Biochemist: The target is a DeoR-like helix-turn-helix domain protein from Rickettsia: MSRAERINALIVKWQIKVGSNRSNSVDQEIIKNLAVTPFCTINNISKKFSVAFTTAQRAINKLEKLGIILQTSTGKRDKIYCATDILKILEEPTRITENLNS

The starting nanobody, numbered sequentially along its chain, is: QVQLQESGGGLVQAGGSLRLSCAASGGSGIVWLMAWFRQAPGKAREFAAGIYVPLQTTDYEDSVKGRFTISRDNAKNTMYLQMNSLKPEDTAVYYCAATQRRRSKVVRSASEYDYWGKGTQVTVSS

Structural biologist: All structures and effects on binding here are computed, with nothing measured experimentally.

Biochemist: What do P54Y and R102Q do to the nanobody?

Structural biologist: The variant ranks far worse and has no reliable pose. In CDR2, P54 originally sits against the target's T72 and L87, its backbone hydrogen-bonding to T84, while CDR3's R102 forms a salt bridge with target E91. Tyrosine may crowd the site, and neutral glutamine cannot pair charges.

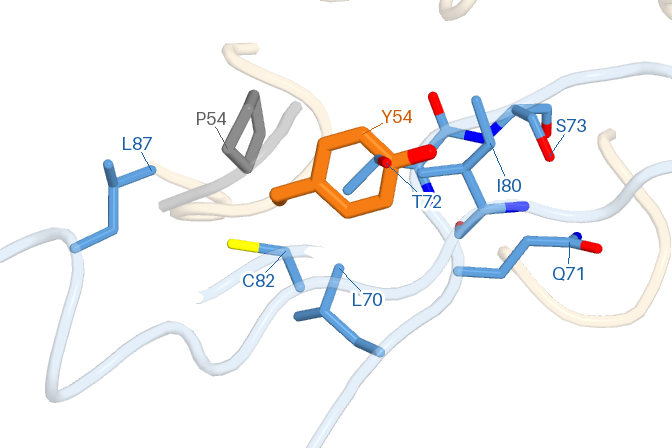
P54Y overlaid on the earlier pose near T72 and L87, with the old side chain gray, the new orange and target residues blue. Throughout, dashed lines are the polar contacts of just the one model drawn; the text follows the consensus of the predictions, so the two can differ.

Biochemist: And I30W with L55F?

Structural biologist: Binding is predicted to be much weaker. CDR1's I30 normally touches the target's loop residues F39 and I80, and CDR2's L55 lies against helical T84, L87 and K88. Aromatic rings may fit poorly, though the resulting placement is uncertain.

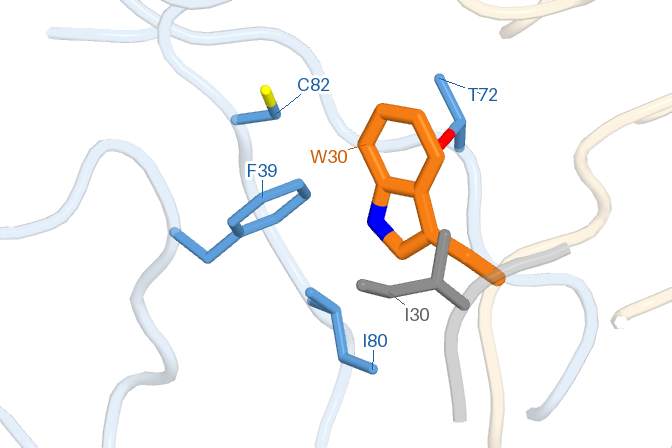
I30W beside target F39 and I80.

Biochemist: How about P54W and R102V?

Structural biologist: They are expected to hurt badly, leaving no trustworthy pose. Again a large ring replaces compact proline and the salt bridge to target E91 becomes impossible; either could be responsible.

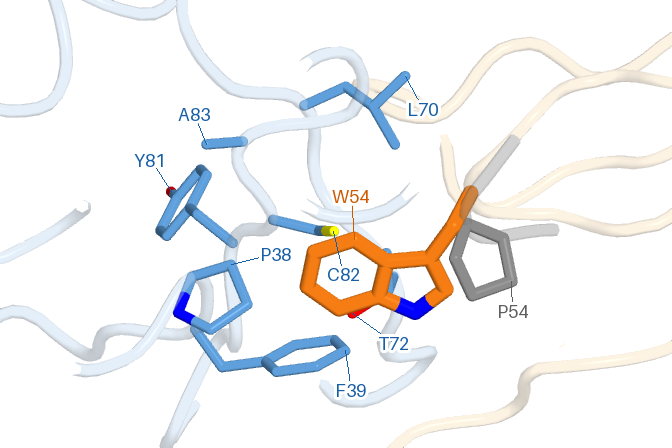
P54W overlaid near target F39, L70 and T72.

Biochemist: What about G29L with L55D?

Structural biologist: That ranks far lower, with docking unresolved. CDR1's G29 only grazes the target's T72, S73 and I80, but may provide flexibility. Aspartate also puts charge where leucine meets the target's hydrophobic L87.

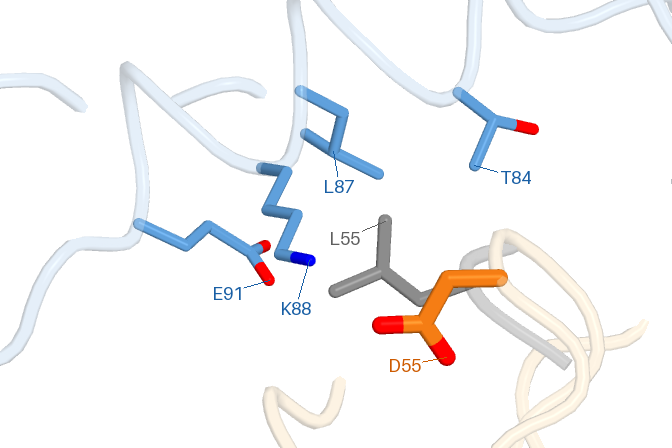
L55D overlaid near target L87, K88 and E91.

Biochemist: And G29H with P54I?

Structural biologist: The pair ranks worse, and its contacts cannot be trusted. Isoleucine preserves hydrophobicity against target L87, but replacing both glycine and proline could reshape the binding loops.

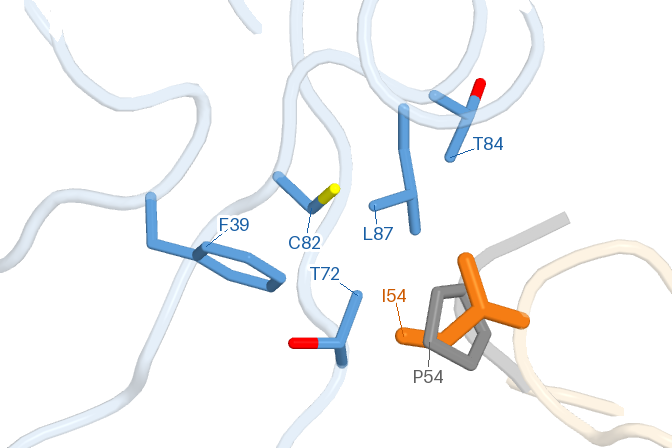
P54I near target T72, T84 and L87.

Biochemist: What if G29L accompanies L55E?

Structural biologist: Affinity is expected to fall sharply, and no clear pose emerges. Glutamate might reach target K88, but E91 nearby could repel it. Both acidic variants carry G29L, so charge cannot be singled out.

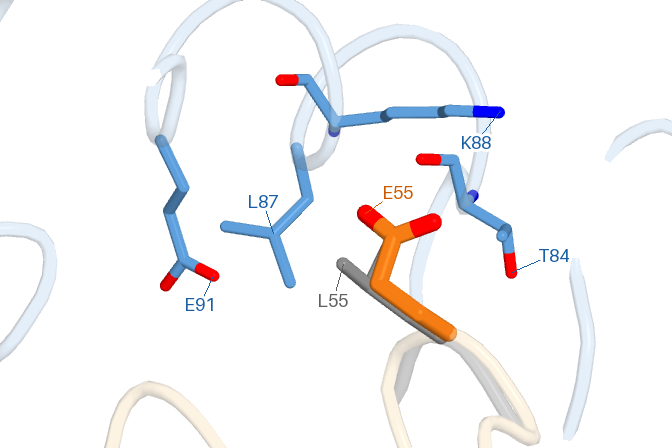
L55E overlaid near target K88 and E91.

Biochemist: How do G29N and P54T fare?

Structural biologist: They are predicted to bind more weakly, in an uncertain orientation. Threonine is small, so bulk alone seems an incomplete explanation at binder position 54. Proline's rigidity may matter, as may glycine's freedom at 29.

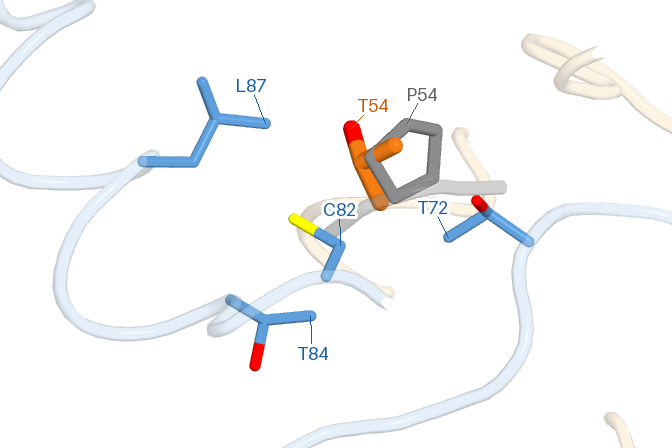
P54T near target T72, T84 and L87.

Biochemist: And G27T with L55V?

Structural biologist: This variant ranks lower, without a dependable pose. CDR1's G27 merely brushes target G75 beforehand. Valine keeps leucine's greasy character but may be too short to reach the target helix well.

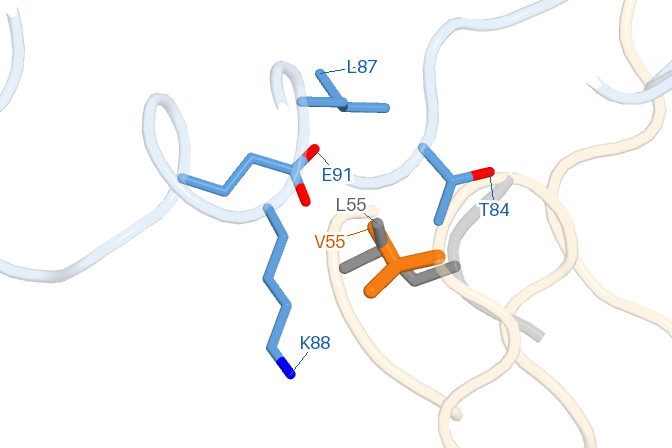
L55V facing target T84, L87 and K88.

Biochemist: What happens with I30T and Q56S?

Structural biologist: They are expected to reduce affinity greatly. The new arrangement is unclear, but both side chains shrink, plausibly weakening I30's contact with target F39 and I80 and that of CDR2's Q56 with target L70.

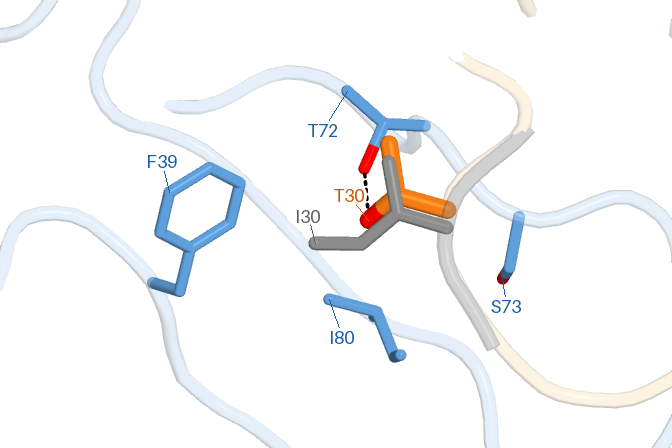
I30T near target F39 and I80.

Biochemist: And G29F with Q56L?

Structural biologist: That ranks much worse. Leucine looks chemically suitable for target L70, but phenylalanine adds considerable bulk to CDR1. With no credible pose, the cause stays open.

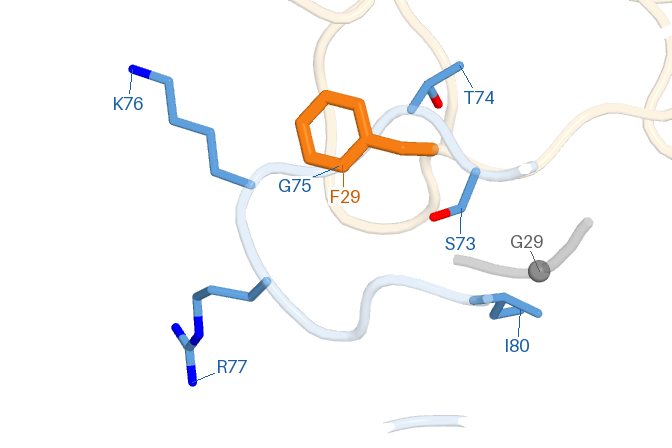
G29F overlaid near target S73, T74 and I80.

Biochemist: What about G26Y and Y52I?

Structural biologist: They are expected to hurt, and the binder's position becomes doubtful. Originally, G26 in CDR1 hydrogen-bonds through its backbone to target T74, while Y52 in CDR2 touches and hydrogen-bonds to target E91. Isoleucine cannot make that bond, though this need not explain the result.

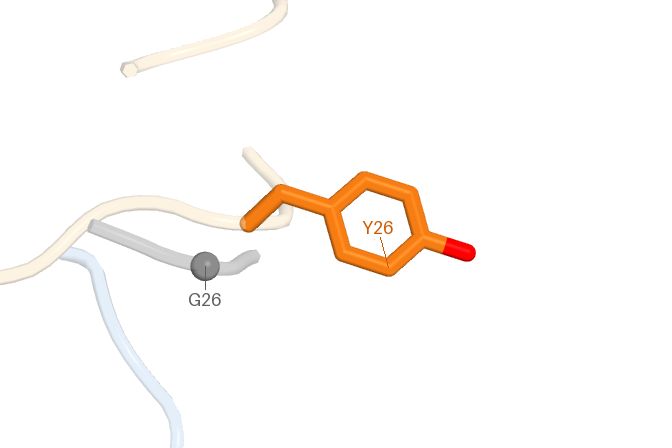
G26Y, with no target residue close enough to draw.

Biochemist: And G26H with G27H?

Structural biologist: This variant ranks better and becomes the current lead. H26 trades the bond to target T74 for a backbone-to-backbone bond with K76, which H27 also leans against. Binder P54 gains target F39, and framework R72 and N74 add bonds to the target's backbone. These gains may outweigh losing binder A24's contact with T74, I30's with I80, and V31's backbone bond with T72.

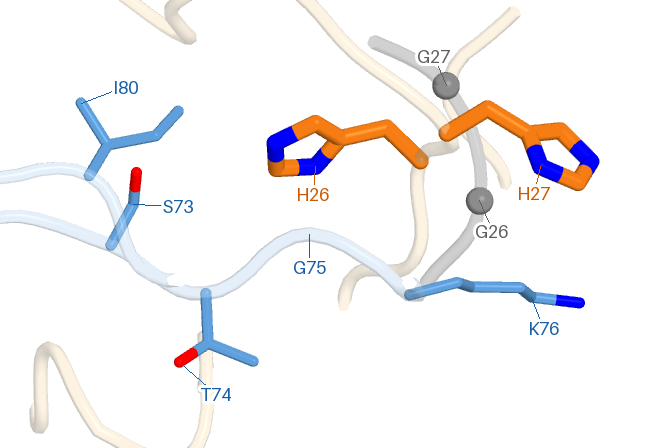
G26H and G27H near target T74, G75 and K76, with the old binder overlaid on the new pose.

Biochemist: From there, what do H26G and Y52N do?

Structural biologist: They are predicted to bind more tightly, so this is now the current lead. The pose shifts: restored G26 gives up target K76, and N52 has no stable partner where tyrosine held E91. Binder H27 bonds to T74 through its backbone, I30 regains I80, and V31 recovers its T72 bond. Binder P54 loses L87, L55 loses T84, and R72 loses T72. Better CDR1 seating may explain the gain, and Y52's bond appears dispensable.

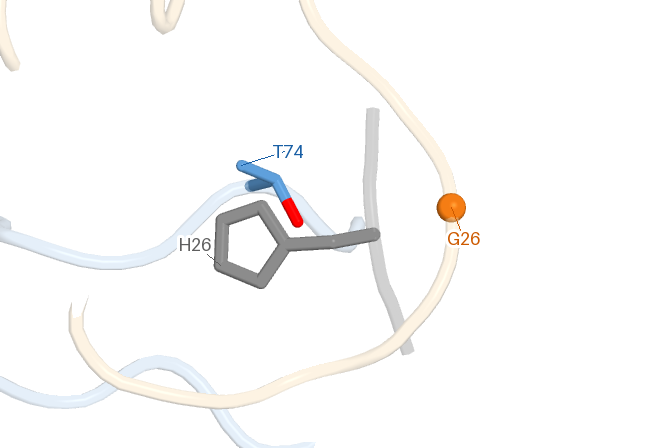
H26G near target T74, with the old binder overlaid on the new pose.

Biochemist: And H27G with Q100T?

Structural biologist: They are expected to enhance affinity, and both carry forward into the current lead. The backbone bond to target T74 passes from binder residue 27 to G26. CDR3 position 100 has no lasting target contact before or after, so the contacts don't readily explain the improvement.

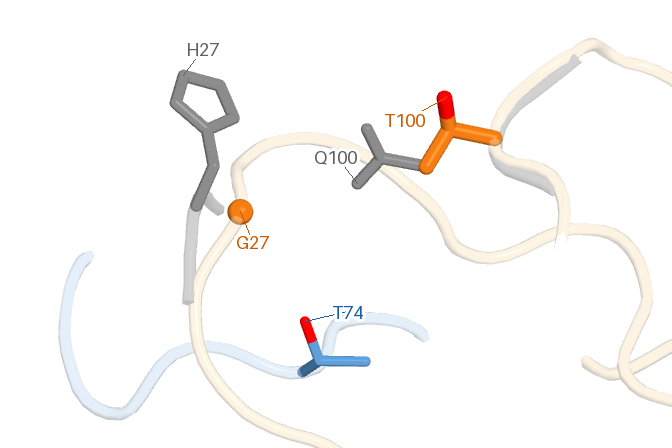
H27G and Q100T, with target T74.

Biochemist: What about P54R and Q56H?

Structural biologist: They rank far below the current lead, with no convincing pose. In that lead, P54 nestles against target F39 and T72, and Q56 against L70 and T84. A long, charged arginine probably suits proline's site poorly, though histidine may contribute.

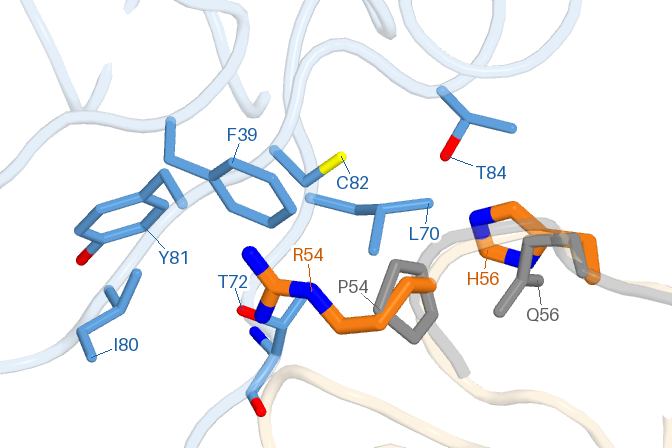
P54R and Q56H overlaid near target F39, L70, T72 and T84.

Biochemist: And I30E with W32R?

Structural biologist: Much weaker binding is predicted, and the docking is unreliable. In the current lead, these CDR1 residues cover the target's F39, I80 and L87. Charged replacements would likely be costly to bury on that hydrophobic surface.

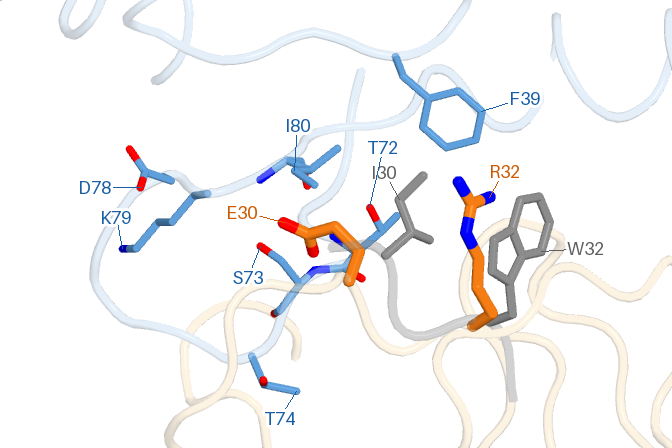
I30E and W32R overlaid near target F39 and I80.

Biochemist: How do G29R and V53E compare?

Structural biologist: They rank far worse. R29 skims the target's T72, S73 and I80, just as glycine does. In CDR2, V53 rests on target T72, whereas E53 hardly reaches it or L70. Losing that nonpolar contact may matter, and a new backbone bond between binder G27 and target G75 doesn't compensate.

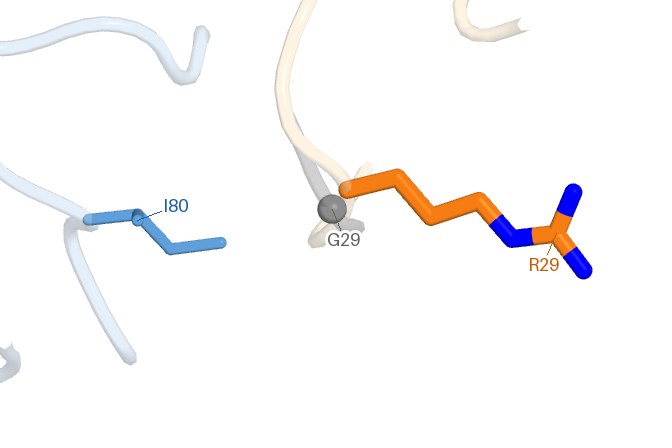
G29R beside target I80.

Biochemist: What about P54L with L55W?

Structural biologist: They are expected to hurt considerably, leaving the pose undetermined. The current lead's L55 lies along target L87, K88 and E91. Both replacements are hydrophobic, suggesting that shape matters too.

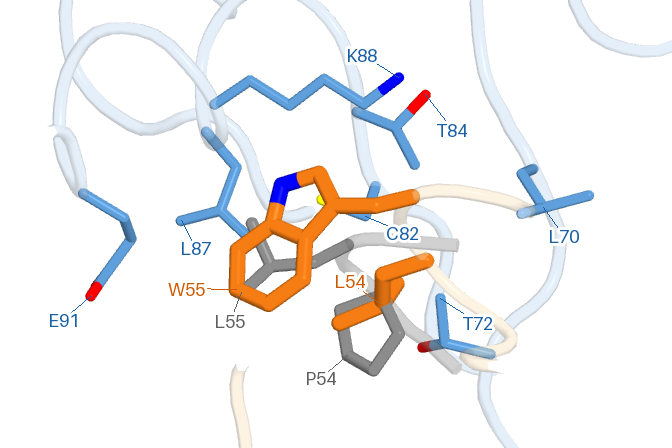
P54L and L55W near target T72, L87 and K88.

Biochemist: And G29P with I30Y?

Structural biologist: The variant ranks much lower and finds no secure placement. Proline restricts a flexible backbone, and tyrosine may overfill isoleucine's place against target F39 and I80.

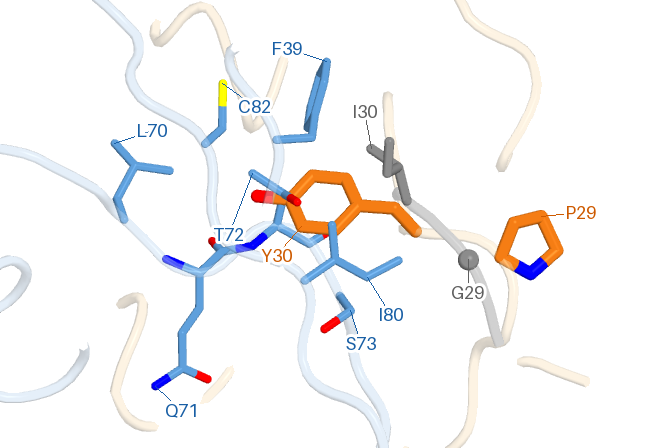
I30Y and G29P overlaid near target F39, T72 and I80.

Biochemist: Which design is best overall?

Structural biologist: The one from the H27G and Q100T variant, which ranks far above the start and has a confidently predicted interface. Both histidines have reverted, leaving only Y52N and Q100T, neither tested alone: QVQLQESGGGLVQAGGSLRLSCAASGGSGIVWLMAWFRQAPGKAREFAAGINVPLQTTDYEDSVKGRFTISRDNAKNTMYLQMNSLKPEDTAVYYCAATTRRRSKVVRSASEYDYWGKGTQVTVSS

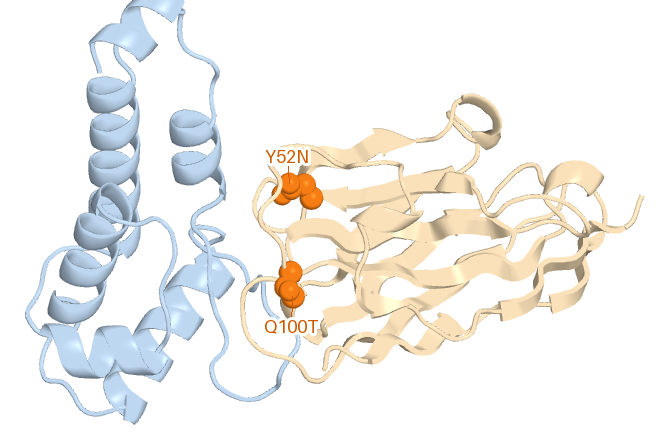
The final complex, with target pale blue, binder pale orange and side chains differing from the start as orange spheres.

Biochemist: So what does this target want from a binder?

Structural biologist: The predictions favor well-fitted nonpolar side chains: binder I30 and W32 around target F39, I80 and L87, V53 and P54 at T72, and L55 along the helix bearing L87 and K88. Binder Q56 touches L70 and T84, and positively charged R102 pairs with E91.

Backbone-mediated hydrogen bonds also hold the target's Q71 to T74 loop, through binder G26, V31 and framework R72 and N77, with framework A24 and N74 resting alongside. The favored design has small polar residues at 52 and 100, neither steadily touching the target.

Since changes come in pairs, individual blame is uncertain. Still, the predictions favor keeping G29 and P54, and avoiding charge or altered size at binder positions 30 and 55, and charge at 32 and 53.